Researcher: The target is the putative pinE invertase, a site-specific DNA recombinase from Enterobacteriaceae.

Target sequence: MLIGYVRVSTNDQNTDLQRNALNCAGCELIFEDKISGTKSERPGLKKLLRTLSAGDTLVVWKLDRLGRSMRHLVILVEELRERGVNFRSLTDAIDISTSMGRFFFYVMGALAEIEFQD

Starting binder: SRRALAQAFYDAFDVRQRSYERELRVVEAEFRRAGNRDPVLRERVQILRQLISNLKVLKYYLQKIIDQ

Predicted structure:
Amino acid sequence: MLIGYVRVSTNDQNTDLQRNALNCAGCELIFEDKISGTKSERPGLKKLLRTLSAGDTLVVWKLDRLGRSMRHLVILVEELRERGVNFRSLTDAIDISTSMGRFFFYVMGALAEIEFQD
Amino acid sequence: SRRALAQAFYDAFDVRQRSYERELRVVEAEFRRAGNRDPVLRERVQILRQLISNLKVLKYYLQKIIDQ
């Protein structure tokens, strides 16, 4: 099953674009979180992750809707891989079921170490 | 330093991206001359476009580190 995730600001100009793109991609469920002015919990993403089963695909409009740091993205994508869940980002055209998509996240994983340099 | 390391990777990726963009321009012209139907040239275009996209995404996240 394709399951979508959207993350939106208080200015909702892009909400319809994200939902329409996910619906056109064939997402049957869409979970949502709102961006706050501080670090915020993502209860929509947590619910989504509990709903996922092996063979499902997580679909996002862009990678930055899922995570703002390379480390957070890499950790999440690795969890999905361990659970047998596929991942796609529509506008970035990234798909971890392909060798190019897996290579991309391998490189990102190595680069994530920069975030811990003093 | 973190900023210096991120800048070095950013610059290396930018050089690589520009090289792919130049190659893409040549291959796209060849593809058009073949009537936009050559499957080998189509695949080459798709691969180059994906490589360019990947480098742009990596540069985006590196830029966030540089701007800190």
């Amino acid at each position: 099953m394709l399951i979508g995730y959207v993350r939106v600001s208080t200015n909702d100009q892009n909400t319809d674009l994200q939902r329409n793109a996910l619906n056109c991609a064939g997402c049957e469920l869409i979970f949502e979180d709102k961006i706050s002015g501080t670090k915020s919990e993502r209860p929509g993403l947590k619910k989504l992750l509990r709903t996922l089963s092996a063979g499902d695909t997580l679909v996002v409009w862009k990678l930055d809707r899922l995570g703002r740091s390379m480390r957070h993205l890499v950790i999440l994508v690795e969890e999905l891989r361990e659970r047998g869940v596929n991942f796609r980002s529509l506008t970035d055209a990234i798909d971890i079921s392909t060798s190019m998509g897996r290579f991309f996240f391998y490189v990102m994983g190595a680069l994530a170490e920069i975030e811990f340099q003093d | 330093s973190r900023r210096a390391l991120a800048q070095a990777f950013y610059d290396a990726f930018d050089v690589r991206q520009r090289s792919y963009e130049r190659e893409l321009r040549v291959v796209e012209a060849e593809f058009r001359r073949a009537g936009n139907r050559d499957p080998v040239l189509r695949e080459r275009v798709q691969i180059l476009r994906q490589l360019i996209s990947n480098l742009k995404v990596l540069k985006y996240y590196l830029q966030k580190i540089i701007d800190q």

Modeller: All structures and binding effects here are computed estimates, which only experiments could confirm.

Researcher: The first round is R2K. The binder's R2 rests against the target's I114, E115 and Q117. Is the target predicted to be held more firmly?

Modeller: No, about as firmly, so the starting design remains the reference. Lysine keeps the positive charge and still reaches I114 and Q117. Losing E115 apparently costs little.

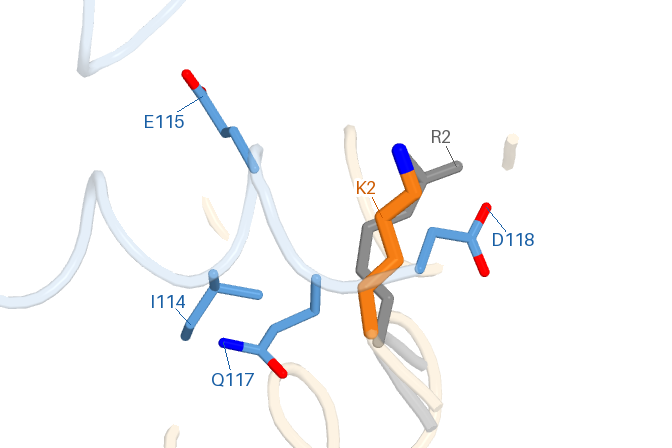
R2K beside target I114, E115, Q117 and D118, with the old side chain gray, the new one orange and target residues blue. In every panel, a dashed line is a polar contact in that particular model; only those that persist from model to model count as bonds in the text.

Researcher: N54, on the binder's second helix, touches target F104. Estimate whether N54H improves, impairs or maintains binding.

Modeller: It likely improves it, and becomes the reference. Histidine keeps F104, adds the target's M100 and hydrogen-bonds to the backbone of its A93. A compact polar ring probably suits this meeting of hydrophobic side chains and exposed backbone.

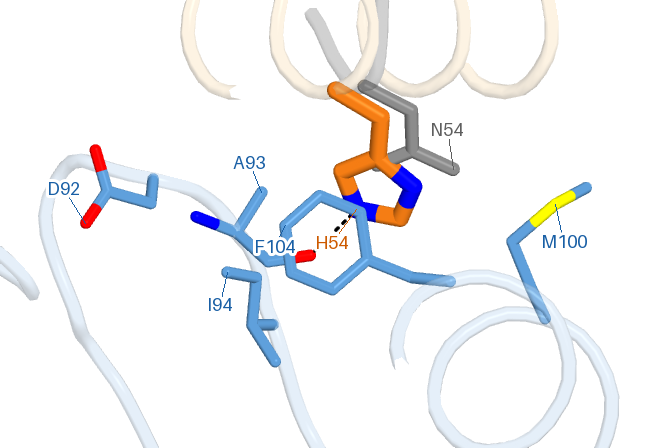
N54H with target D92, A93, I94, M100 and F104.

Researcher: Binder I65 lies against target I114 and E115. Does I65Y make the modelled binder less effective?

Modeller: Yes, less effective, so isoleucine stays. Tyrosine touches the same pair, and binder R2 even gains a salt bridge to target D118. The contacts don't explain the loss, though a rigid ring may fit awkwardly.

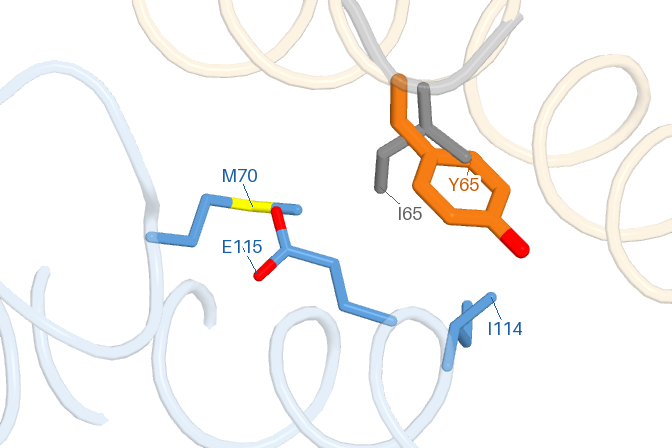
I65Y with target M70, I114 and E115.

Researcher: Binder Q50 hydrogen-bonds to the target's A93 backbone and touches M100. What would you expect Q50R to do to binding strength?

Modeller: Probably nothing, and the reference is unchanged. Arginine keeps M100 but gives up the hydrogen bond, which suggests that bond is dispensable.

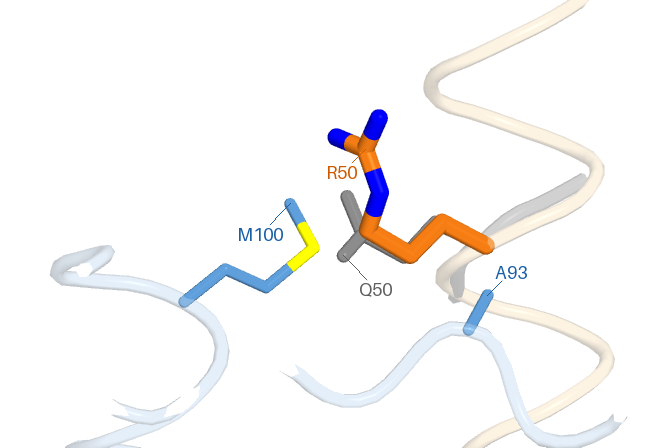
Q50R with target A93 and M100.

Researcher: A6, on the binder's first helix, only grazes target I114. Does A6D give a firmer predicted hold?

Modeller: No, a far weaker one, and it is dropped. There is no reliable bound structure to inspect. Aspartate may put a charge where it is poorly hydrated, beside hydrophobic I114 and near the target's acidic E115.

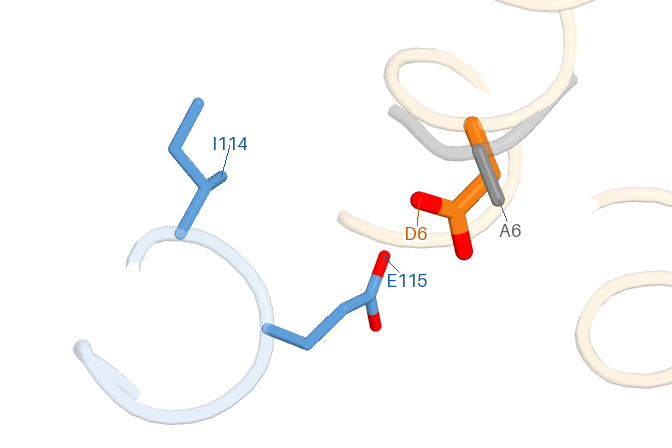
A6D with target I114 and E115.

Researcher: Back at binder I65, next to target I114 and E115, what is your estimate for I65M?

Modeller: It likely maintains binding, so the reference stands. Methionine keeps both contacts and adds target M70, while binder L62 gains M70 and binder L58 loses target L111. A flexible hydrophobic chain seems to fit where tyrosine's ring is less welcome.

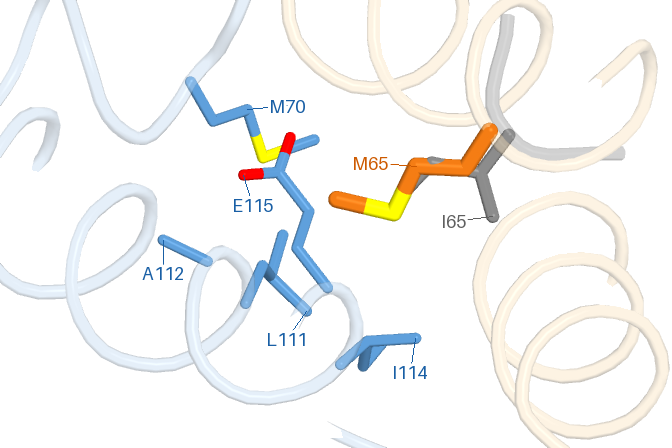
I65M with target M70, L111, A112, I114 and E115.

Researcher: Binder Y61 hydrogen-bonds to the target's G67 backbone and packs against R68, S69, M70, L73 and M108. Is the binder predicted to be less effective with Y61R?

Modeller: Yes, far less, and tyrosine stays. The variant has no convincing placement on the target. Arginine probably brings an unwelcome charge into a largely hydrophobic pocket, close to the target's own R68.

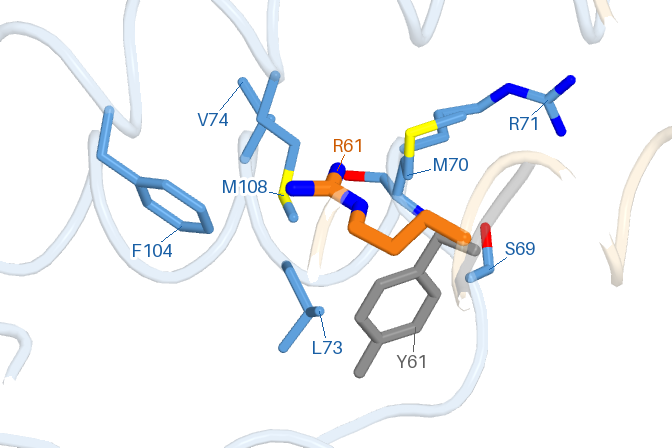
Y61R laid onto the earlier design's pose, with target S69, M70, R71, L73, F104 and M108.

Researcher: What would you expect from Y61V, replacing that same ring and its hydrogen bond with a small hydrophobic side chain?

Modeller: Probably much weaker binding, so it is set aside. Again the bound arrangement is uncertain. Hydrophobicity alone seems insufficient, since valine is presumably too short to fill the pocket and has no hydroxyl for the target's backbone.

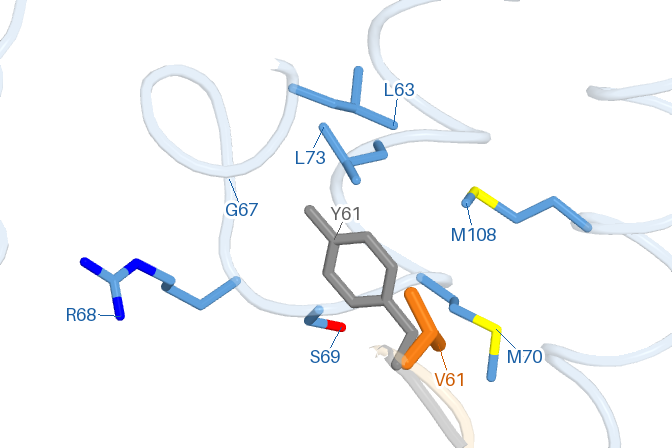
Y61V laid onto the earlier design's pose, with target L63, G67, R68, S69, M70, L73 and M108.

Researcher: Binder L51 touches target M100. Does L51F tighten the modelled grip?

Modeller: No, it is about as firm, and leucine is retained. Phenylalanine also meets only M100, so its extra bulk seems to find nothing more to cover.

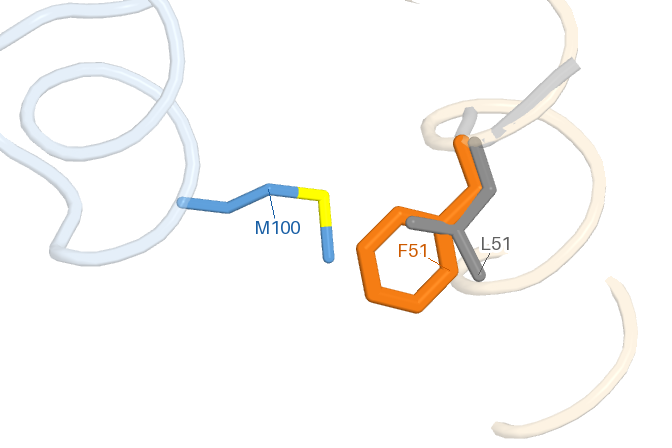
L51F with target M100.

Researcher: In the reference, binder L5 sits against target I114 and Q117. How do you estimate L5R affects binding?

Modeller: It likely improves it, giving a new reference. Yet arginine only brushes I114 in this model, so the contacts don't account for the gain. A positive charge may suit the neighbourhood of the target's acidic E115 and D118, but that is conjecture.

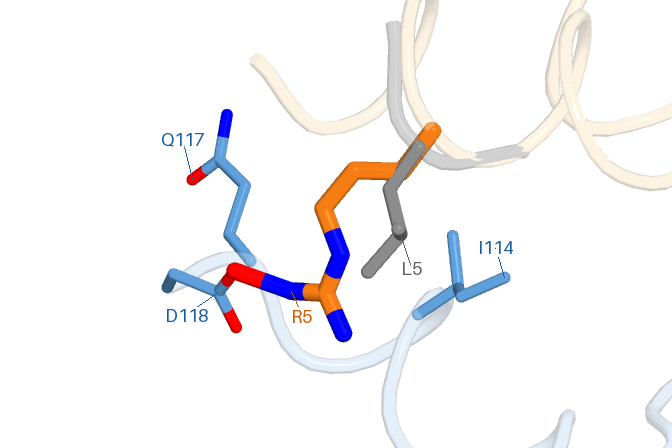
L5R with target I114, Q117 and D118.

Researcher: With R5 in place, this round revisits Q50R, replacing the binder glutamine that bonds to the target's A93 backbone and touches M100. Does it reduce predicted effectiveness?

Modeller: No, the binder is about equally effective, and Q50 stays. Arginine lies against A93 and M100 without the hydrogen bond, while binder R2 gains one to the target's E115 backbone. Either long polar side chain seems acceptable at position 50.

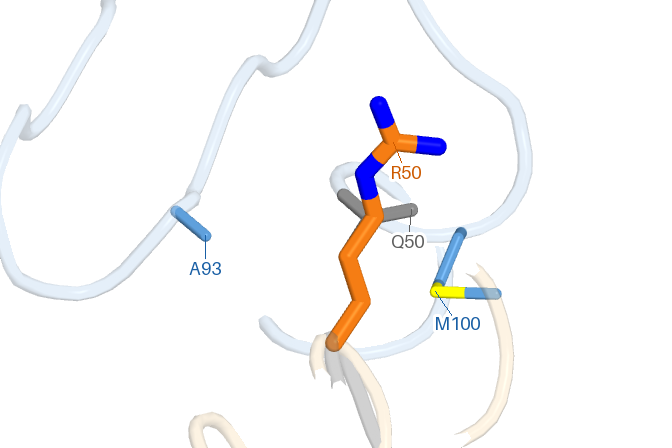
Q50R with target A93 and M100.

Researcher: Binder K64 hydrogen-bonds to the backbone of target R68. What do you expect K64L to do?

Modeller: Probably strengthen binding, and it joins the reference. Leucine packs against R68, binder Y60 gains a hydrogen bond to that arginine, and binder Y61 reaches target L63. Removing a positive charge beside R68 plausibly relieves repulsion, while leucine can cover the arginine's hydrocarbon stem.

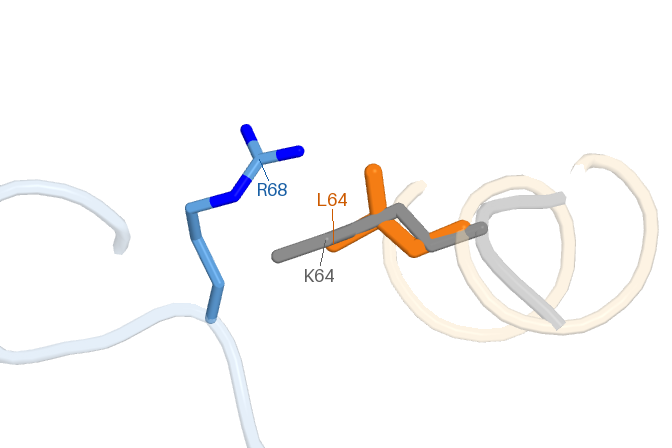
K64L with target R68.

Researcher: Binder H54 bonds to the target's A93 backbone and touches M100 and F104. Is the predicted hold firmer with H54W?

Modeller: No, much less firm, so histidine remains. Tryptophan keeps M100 and F104 and bonds to the target's D92 backbone instead. However, binder Q50 and L51 both lose M100, and Y60 loses its bond to R68. The double ring probably crowds a site that accommodates asparagine or histidine.

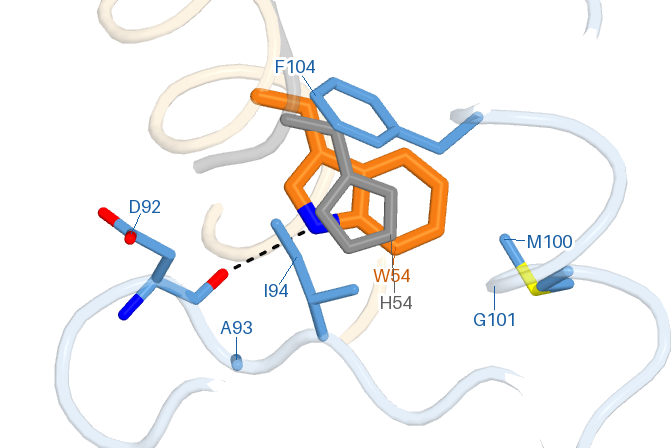
H54W with target D92, A93, I94, M100, G101 and F104.

Researcher: Binder L58 nestles among target F104, M108 and L111. Would you estimate that L58I helps, hurts or changes nothing?

Modeller: It likely impairs binding and isn't carried forward. Isoleucine keeps F104 and gains target V107 but loses M108 and L111, and binder L62 also loses L111. The two side chains are the same size, so branching nearer the backbone is the probable cause.

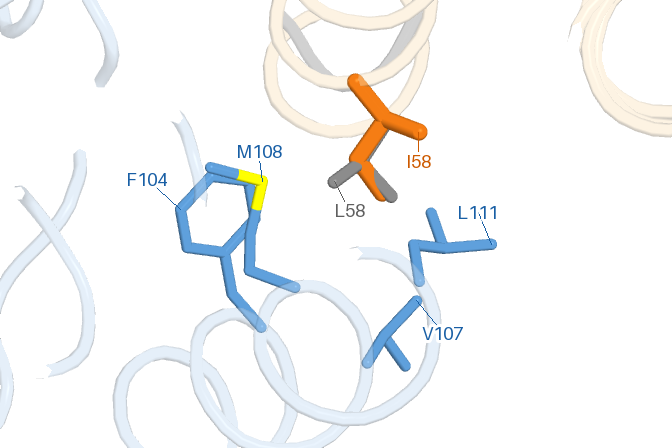
L58I with target F104, V107, M108 and L111.

Researcher: Binder Y61 now touches target L63, R68, M70, L73 and M108, and bonds to the backbones of D64 and G67. Does Y61N leave the modelled binder less effective?

Modeller: Yes, far less, with no trustworthy pose, so the reference holds. Asparagine can form hydrogen bonds but probably lacks the reach and hydrophobic surface. Like arginine and valine, it offers only part of what tyrosine does.

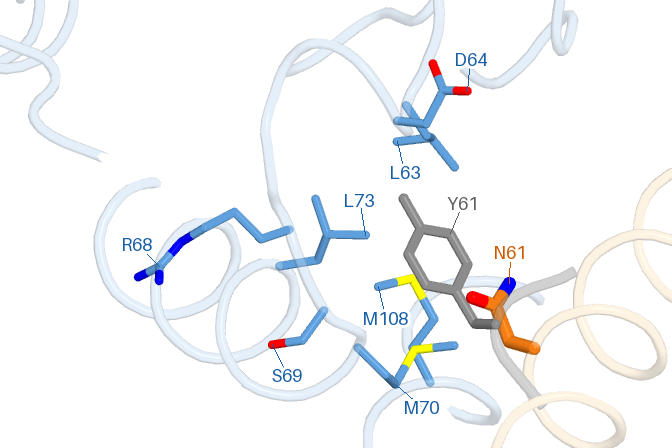
Y61N laid onto the earlier design's pose, with target L63, D64, R68, S69, M70, L73 and M108.

Researcher: Binder L62 leans on target L111. What effect on binding would you expect from L62E?

Modeller: It probably weakens it, so leucine is kept. Glutamate makes only glancing contact with target M70 and L111, whose hydrophobic side chains presumably suit a charge poorly. Binder R2 gains a salt bridge to target E115 and R5 a hydrogen bond to the I114 backbone, apparently without compensating.

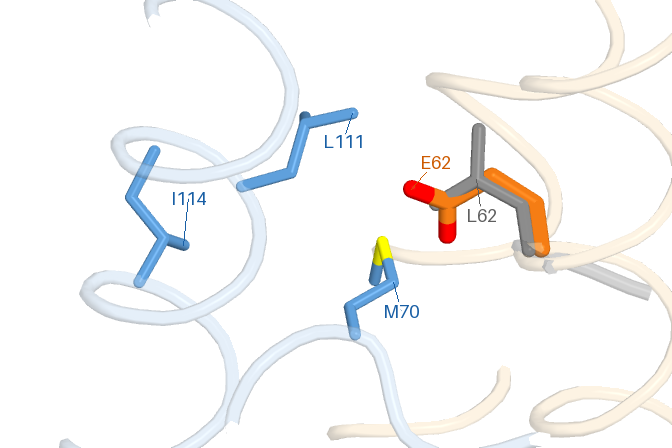
L62E with target M70, L111 and I114.

Researcher: Which design comes out best overall?

Modeller: The one carrying L5R, N54H and K64L, which is predicted to bind far better than the start. Its interface is modelled confidently, and in this complex binder R5 hydrogen-bonds to target Q117.

Final binder: SRRARAQAFYDAFDVRQRSYERELRVVEAEFRRAGNRDPVLRERVQILRQLISHLKVLKYYLQLIIDQ

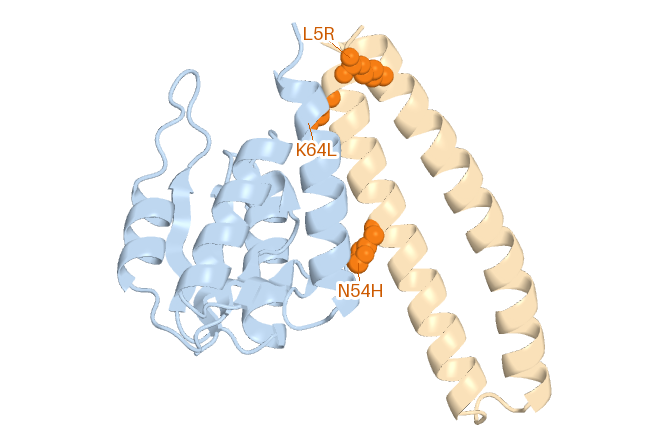
The whole final complex, with the target pale blue, the binder pale orange and side chains that differ from the start as orange spheres.

Researcher: What does this target want from a binder?

Modeller: The predictions favor a closely fitted hydrophobic face with hydrogen bonds to the target's backbone. On the binder, that means tyrosine at 61 in the pocket by target M70, L73 and M108, and histidine at 54 between A93, M100 and F104. They favor leucine at 58 and 62 against target L111, which binder F9 and F13 also cover, though those two are untested.

Towards the edges, they favor leucine over lysine at 64 beside target R68, arginine over leucine at 5, and isoleucine or methionine at 65. Binder positions 2, 50 and 51 tolerate the alternatives tried.

They argue against acidic residues at 6 and 62, tryptophan at 54, tyrosine at 65, isoleucine at 58, and smaller or charged replacements for Y61.